Engineer: An arginine sits in a target loop, at a site that also offers leucines and aromatic rings. The target is an integrase DNA-binding domain-containing protein from an unclassified Magnetospirillum, possibly just one domain of it.

Target sequence: MAKKSAHGEAFLTYFHAKRGVLMSCHEDGVTLYRTPFSNGWKLFARKKADWTIEDWKAAKRRSAEQQPWWAREIRTLPSRATLQRWLEDSMCEATCGADVEHDGYGPGGSPSWLLALHLI

Starting nanobody, numbered sequentially: QVQLVESGGGLAQAGGSLRLSCAASGRINDDYLMAWFRQPPGKEREFVAAGLWGGSSGYYADSVKGRFTISRDNAKNTVYLQMNSLKPEDTAVYYCAAVDLSYDSPDGVLRYWGQGTQVTVSS

Modelled complex:
Amino acid sequence: MAKKSAHGEAFLTYFHAKRGVLMSCHEDGVTLYRTPFSNGWKLFARKKADWTIEDWKAAKRRSAEQQPWWAREIRTLPSRATLQRWLEDSMCEATCGADVEHDGYGPGGSPSWLLALHLI
Amino acid sequence: QVQLVESGGGLAQAGGSLRLSCAASGRINDDYLMAWFRQPPGKEREFVAAGLWGGSSGYYADSVKGRFTISRDNAKNTVYLQMNSLKPEDTAVYYCAAVDLSYDSPDGVLRYWGQGTQVTVSS
């Protein structure tokens, strides 16, 4: 069961493909990020004071919609332990869940998690 | 802060061998993923090999499996790429990279790059 943050539940969660991080956008105007290596969620940014919350939320939804197709359904990250195991294995998973080589792509073109997280 | 300096490149004959070195200045620990990439003439940089500093296994692109071996010397703070059975298509600028898996930021992983060393394989 996921804990609610100090900022409440996110209205939007998306994977930022260029950065390789998961973003969490909250009703109070806070954006948090995490990687598989972070200890929980960390502050990314706060809404500027002179923006309305409605315009800010719309801008965040547009940012999520501009991600590559394979990133749009990502809502969770593999754990640090899972990534470390994959780094010791001959295979890992693509973001779609398929078993792939470390620098491989699943059916439909989803990258391996190592590629998606910019590890390789 | 880590700086990476590659050496050991040069001219080799097909079937020959070279060993590339990547000396790190700064602290390298078990949570670093060390990697080699290469950029052939007119092509994009491509993955060659990787391994955890603290691990025992290496991972290789299909084109180099069985011919190249990544290794490290903790005392010298150095990663190696042993390149055997060289082919003309191995001609490229080879880059060492390090990813600090213990560091996180809103820009994702912290990756360091060397400046590269040229490998040329003639037939």
């Amino acid at each position: 069961m996921a804990k609610k943050s100090a900022h409440g539940e996110a209205f939007l969660t998306y994977f930022h493909a260029k950065r390789g991080v998961l973003m969490s956008c909250h009703e109070d105007g806070v954006t948090l990020y995490r990687t598989p290596f972070s200890n929980g969620w960390k502050l990314f940014a706060r809404k500027k004071a002179d923006w309305t919350i409605e315009d800010w939320k719309a801008a965040k939804r547009r940012s999520a919609e501009q991600q590559p197709w394979w990133a749009r359904e990502i809502r969770t990250l593999p754990s640090r332990a899972t990534l470390q195991r994959w780094l010791e294995d001959s295979m890992c998973e693509a973001t779609c869940g398929a078993d792939v080589e470390h620098d491989g792509y699943g059916p439909g073109g989803s990258p391996s998690w190592l590629l998606a997280l910019h590890l390789i | 802060q880590v700086q990476l300096v590659e050496s050991g490149g040069g001219l080799a004959q097909a079937g020959g061998s070279l060993r590339l070195s990547c000396a790190a200045s700064g602290r390298i620990n078990d949570d670093y993923l060390m990697a080699w990439f290469r950029q052939p003439p007119g092509k994009e940089r491509e993955f060659v090999a990787a391994g955890l500093w603290g691990g025992s296994s290496g991972y290789y692109a299909d084109s180099v499996k069985g011919r190249f071996t990544i290794s490290r010397d903790n005392a010298k703070n150095t990663v190696y790429l042993q390149m055997n059975s060289l082919k003309p298509e191995d001609t490229a600028v080879y880059y060492c990279a390090a990813v600090d898996l213990s560091y996180d930021s809103p820009d994702g992983v912290l990756r360091y790059w060397g400046q590269g060393t040229q490998v040329t394989v003639s037939s």

Analyst: That arginine is R19, which forms a salt bridge with binder D107. All the structures and binding changes here are computed, not measured.

Engineer: In the binder's CDR3, D104 rests on target S38 and K42, forming a salt bridge with the lysine, and V109 lies against target H118 and L119. Y32 in CDR1 has no lasting contact. Would Y32W, D104T and V109P hurt the binder's grip?

Analyst: No, they are predicted to improve it, so this mutant becomes the current lead. T104 trades K42 for target F37, P109 keeps valine's partners, and W32 makes no stable contact. Binder Y59 gains target L114, and binder G108 gains a backbone hydrogen bond with R19, though binder L101 loses one to target R80. Proline may stiffen the loop usefully, but no mutation is isolated.

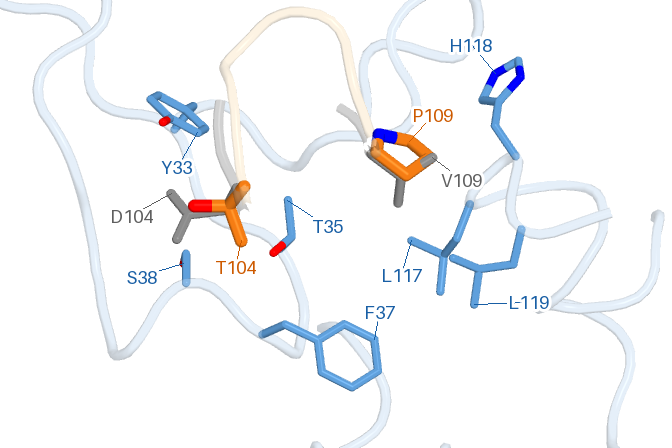
D104T and V109P near target F37, S38, H118 and L119, with old side chains gray, new ones orange and target residues blue. Dashes in these pictures mark polar contacts in a single prediction; the text goes by what most predictions agree on, which may be fewer bonds.

Engineer: In CDR2, L52 meets target L87 and E88, and G55 grazes E88. P109 sits on target H118 and L119. Do L52M, G55R and P109R raise affinity?

Analyst: No, predicted affinity drops sharply, and no reliable binding mode emerges. A long, charged arginine may fit poorly beside target L119.

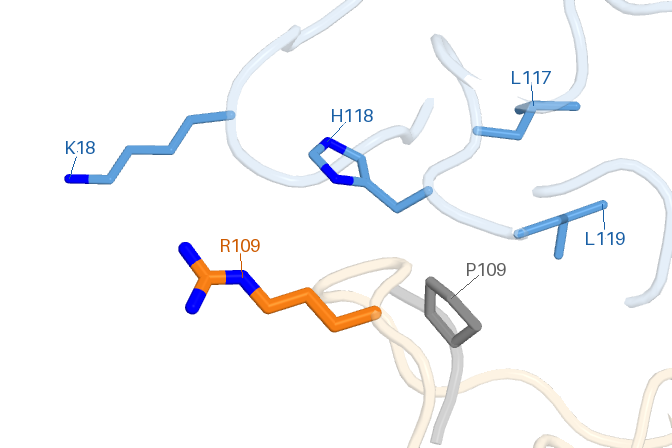
P109R, overlaid on the lead's pose, near target K18, H118 and L119.

Engineer: CDR3's L101 touches target F37 and L119. P106 lies on target Y33 and F44, its backbone bonded to R19, and R111 hydrogen-bonds to the backbone of target H118 and L119. What happens with L101I, P106G and R111M?

Analyst: Modelled binding gets much weaker, with no dependable placement. Glycine removes a packing ring and methionine cannot donate arginine's hydrogen bonds, so either could matter.

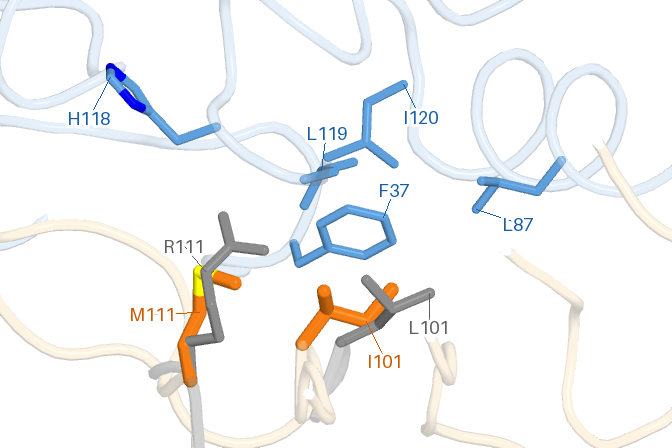
L101I and R111M, overlaid on the lead's pose, near target F37, H118 and L119.

Engineer: L52 contacts target L87 and E88, and T104 contacts target F37 and S38. Would the L52I, T104P mutant bind weaker or stronger than the current lead?

Analyst: Far weaker, the prediction says. I52 now meets target F37, P104 moves to target R19, V21, Y33 and F44, and binder Y59 reaches target I120. Such different partners suggest a displaced binder.

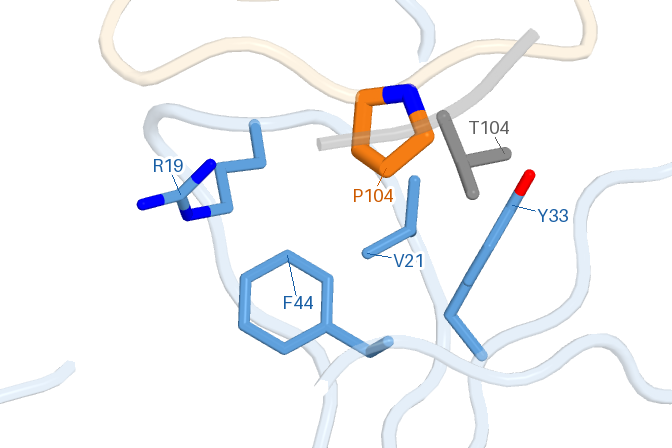
T104P, with the old binder overlaid on the new pose, near target R19, V21, Y33 and F44.

Engineer: Along CDR3, T104 touches target F37 and S38, S105 brushes target V21 and Y33, and G108 bonds to R19's backbone. Do T104V, S105I and G108Y lose or gain affinity?

Analyst: They lose a great deal of predicted affinity, and the arrangement is uncertain. The added bulk may disrupt a tight turn.

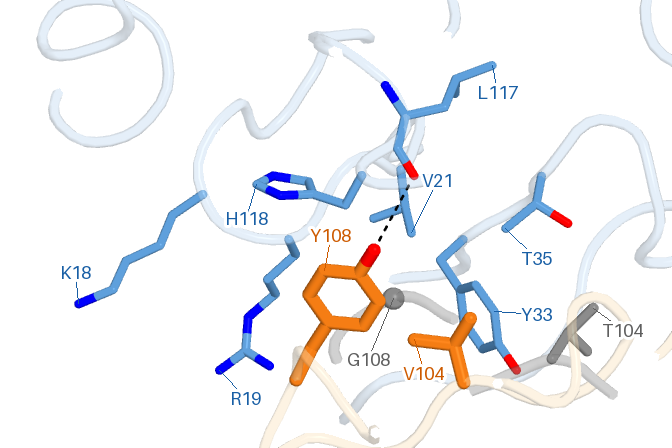
T104V and G108Y near target R19, Y33 and T35.

Engineer: CDR1's L33 nestles against target L87 and L119, and T104 against target F37 and S38. Suppose L33I and T104G are introduced?

Analyst: Binding is expected to weaken. I33 keeps both leucines, but G104 only skims target Y33, T35 and F37. Binder Y59 loses target L114, while binder L101 regains its bond to target R80. Losing threonine's packing is a plausible cause.

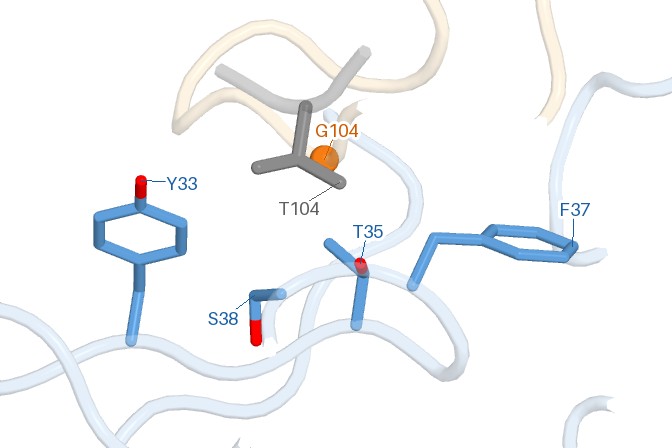
T104G near target Y33, T35, F37 and S38.

Engineer: CDR2's Y59 covers target L87, H102 and L114. L101 and T104 share target F37, and touch target L119 and S38 respectively. Would Y59L, L101W and T104H hurt the grip?

Analyst: Yes, badly, in the model, which finds no convincing complex. Two larger rings may crowd target F37.

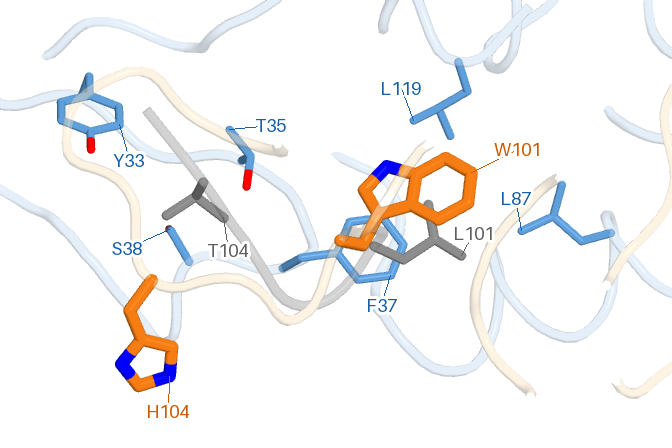
L101W and T104H, overlaid on the lead's pose, near target F37, S38 and L119.

Engineer: L52 meets target L87 and E88; P106, target R19, Y33 and F44; and P109, target H118 and L119. Are L52T, P106N and P109F a gain for affinity?

Analyst: No, they are a large predicted loss, with the docking unresolved. Threonine and asparagine offer less nonpolar surface, and replacing both prolines may loosen CDR3.

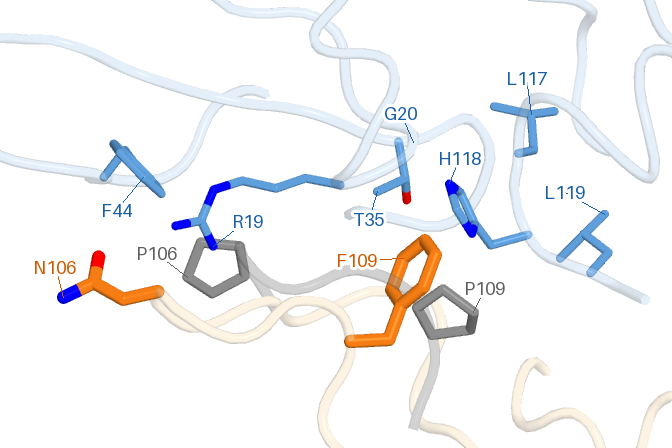
P109F and P106N near target R19, F44, H118 and L119.

Engineer: L33 touches target L87 and L119, Y59 touches target L87, H102 and L114, and R111 binds the target backbone at H118 and L119. What happens with L33F, Y59R and R111L?

Analyst: Computed binding gets far weaker, and no trustworthy structure results. Extra bulk and charge near target L87 are suspects, as is leucine's lack of side-chain hydrogen bonds.

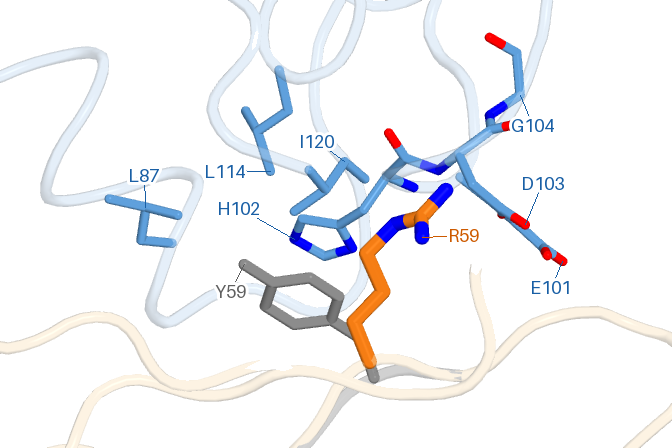
Y59R, overlaid on the lead's pose, near target L87, H102 and L114.

Engineer: D107 has its salt bridge with target R19, and P109 rests on target H118 and L119. Would D107W with P109N bind weaker or stronger?

Analyst: Much weaker, most likely, in the model. W107 hardly reaches R19, N109 hardly reaches L119, and binder G108 and L101 lose those same partners, respectively. Binder S57 gains a bond to target E88, and binder Y59 gains target I120, but CDR3 seems to loosen at both anchors.

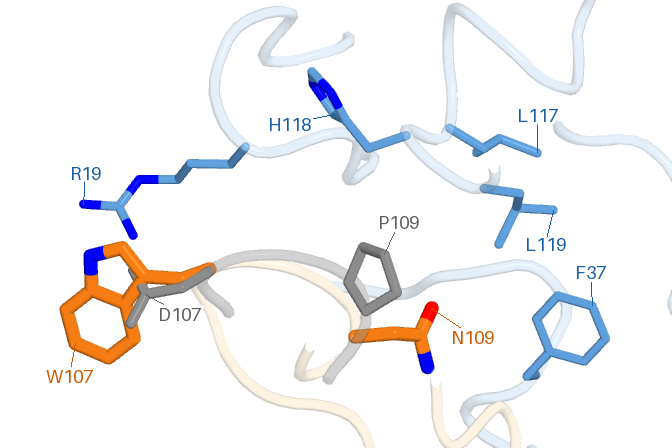
P109N and D107W near target R19, H118 and L119.

Engineer: L33 sits on target L87 and L119, G55 grazes target E88, and CDR3's V99 grazes L119. Do L33I, G55L and V99P lose or gain affinity?

Analyst: They lose heavily in the prediction, leaving the binder's position unclear. Isoleucine keeps its contacts in the L33I, T104G mutant, so backbone strain from replacing glycine or adding proline may contribute.

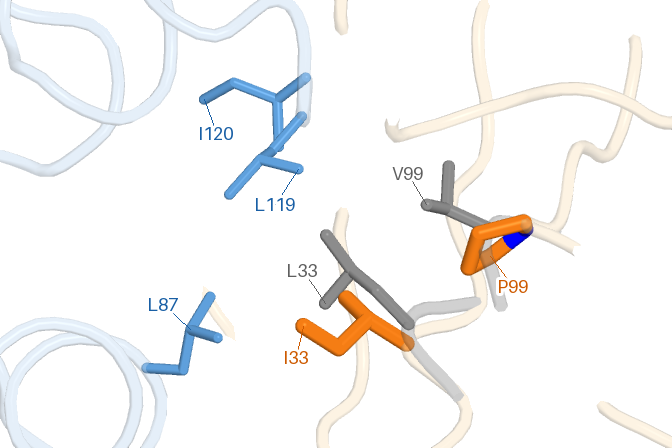
L33I and V99P, overlaid on the lead's pose, near target L87, L119 and I120.

Engineer: L33, L101 and P109 all touch target L119, along with target L87, F37 and H118 respectively. Suppose they become L33D, L101P and P109S?

Analyst: Predicted binding collapses, without a credible complex. This strips nonpolar cover from L119 and probably buries a charge between leucines.

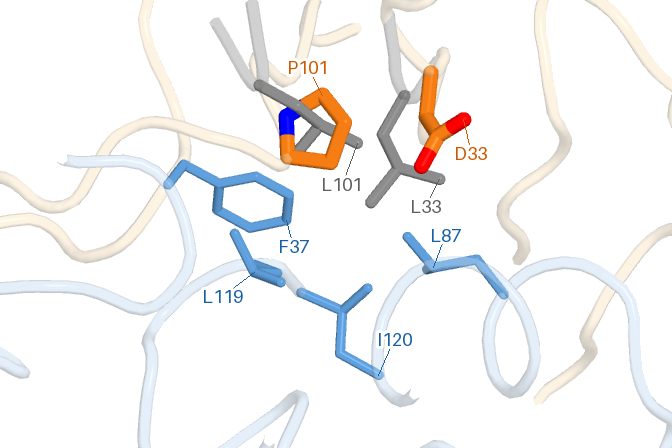
L101P and L33D, overlaid on the lead's pose, near target F37, L87 and L119.

Engineer: Y59 lies across target L87, H102 and L114, and D107 pairs with the charge on target R19. Would Y59M and D107N hurt the grip?

Analyst: No, modelled binding improves, and this mutant becomes the current lead. M59 keeps L87 and H102, and N107 holds R19 by a hydrogen bond. Binder S56 and S57 gain hydrogen bonds to target E88, while binder L101 loses target L119. Flexible methionine may let CDR2 settle closer, though the two mutations share the credit.

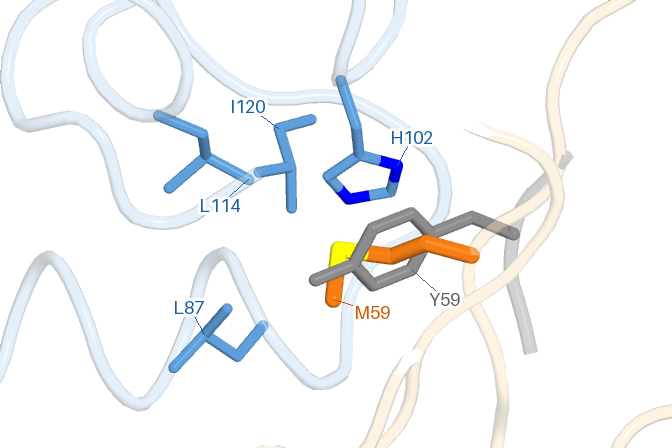
Y59M near target L87, H102 and L114.

Engineer: L33 contacts target L87 and L119, M59 contacts target L87 and H102, and G108 bonds to R19's backbone. Do L33I, M59S and G108F raise affinity?

Analyst: No, predicted affinity falls steeply. I33 keeps its partners, and S59 hydrogen-bonds to H102 but leaves L87. F108 keeps the R19 bond and adds target T35, F37 and L119, while binder T104 swaps target F37 for Y33 and binder R111 loses its L119 bond. Binder D31 also gains a bond to target Q84. The new ring may displace better contacts than it makes.

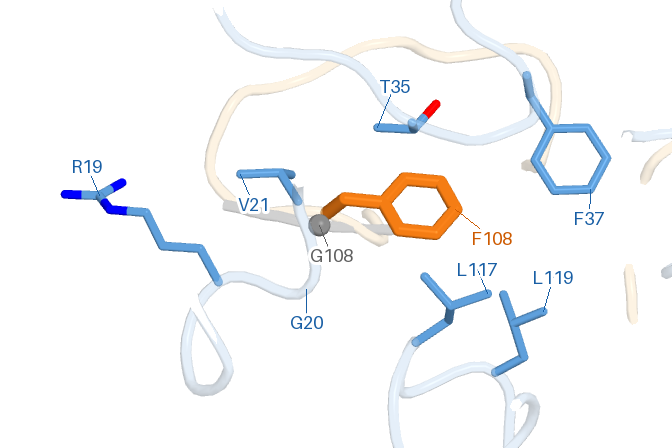
G108F near target R19, T35, F37 and L119.

Engineer: The backbone of CDR2's S56 bonds to target E88, and L101 leans on target F37. What happens with S56Y and L101F?

Analyst: Binding is computed to be far weaker, with no clear docking. Either ring may be too large, but there are no dependable contacts to tell.

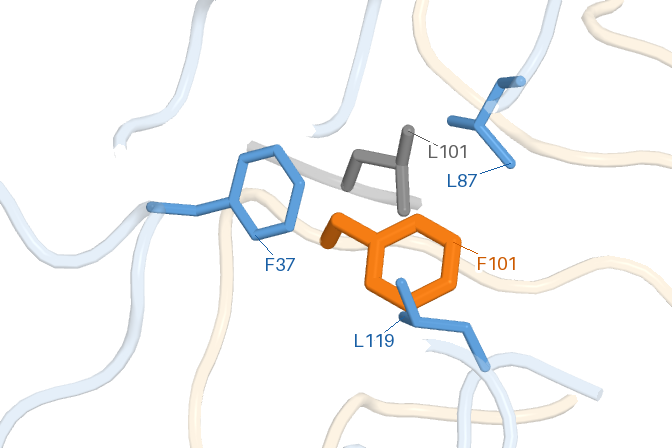
L101F, overlaid on the lead's pose, near target F37, L87 and L119.

Engineer: G55 skims target E88, and P109 touches target H118 and L119. Would G55K with P109V bind weaker or stronger?

Analyst: Probably neither; the predictions are roughly equal, and the current lead stays. K55 lies against E88 without a salt bridge, V109 keeps only H118, and binder S56 and S57 lose their E88 bonds. Lysine's packing may offset those losses, and proline appears dispensable here.

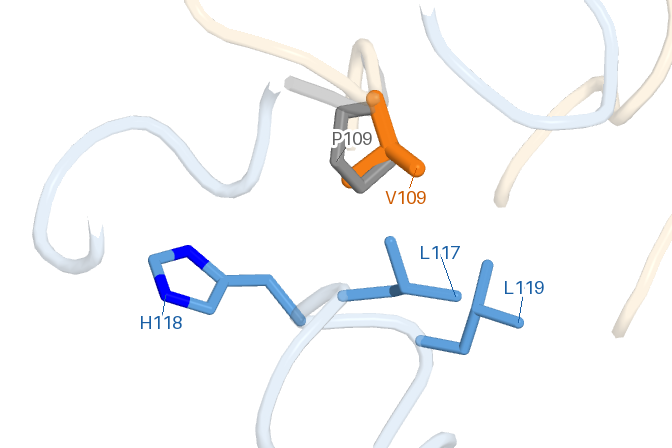
P109V near target L117, H118 and L119.

Engineer: L33 rests on target L87 and L119, and R111 bonds to the backbone of target H118 and L119. Do L33K and R111L lose or gain affinity?

Analyst: They lose a lot of predicted affinity, and the binder has no well-defined position. A charge between leucines and the loss of arginine's hydrogen bonds could both be costly.

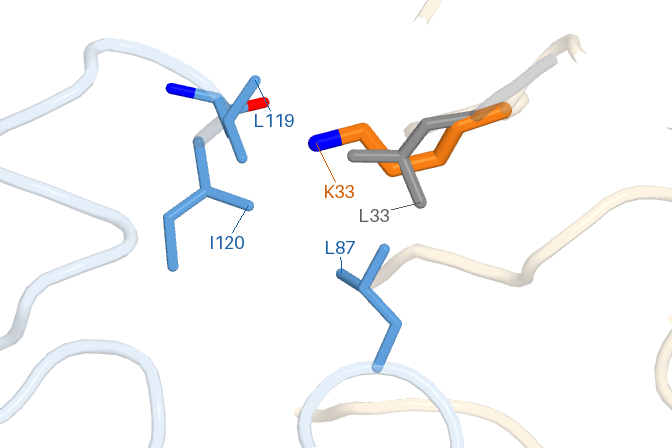
L33K, overlaid on the lead's pose, near target L87, L119 and I120.

Engineer: Which design is best overall?

Analyst: The one carrying Y32W, Y59M, D104T, D107N and V109P. It is predicted to bind far better than the start, with a confidently modelled interface.

Final sequence: QVQLVESGGGLAQAGGSLRLSCAASGRINDDWLMAWFRQPPGKEREFVAAGLWGGSSGMYADSVKGRFTISRDNAKNTVYLQMNSLKPEDTAVYYCAAVDLSYTSPNGPLRYWGQGTQVTVSS

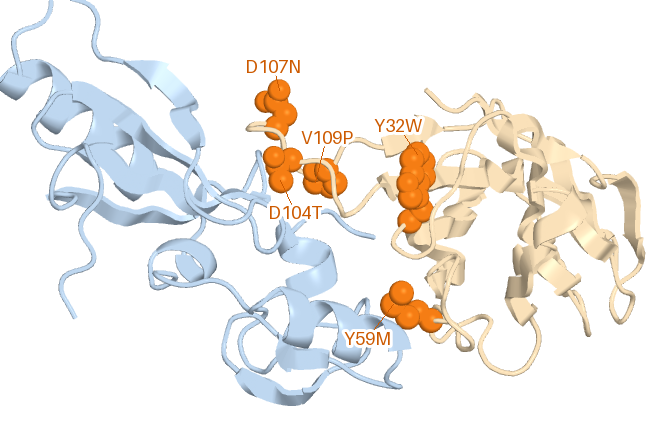
The whole final complex, target pale blue and binder pale orange, with side chains that differ from the start as orange spheres.

Engineer: What does this target want from a binder?

Analyst: The predictions favor moderately sized nonpolar side chains: binder L33, L52 and M59 around target L87, binder L101 and T104 on target F37, P106 on target Y33 and F44, and proline or valine at binder 109 beside target H118. Binder framework F37 and F47 cover target I120.

They also favor polar anchors: binder N107 and the G108 backbone at target R19, R111 at the backbone of target H118 and L119, S56 and S57 at target E88, and framework K65 at target E101. The starting salt bridges to target R19 and K42 appear dispensable.

The predictions disfavor charge at binder 33, large rings at 101 or 108, and replacing P106 or R111. Every mutant changes several positions at once, so each of these preferences is an inference.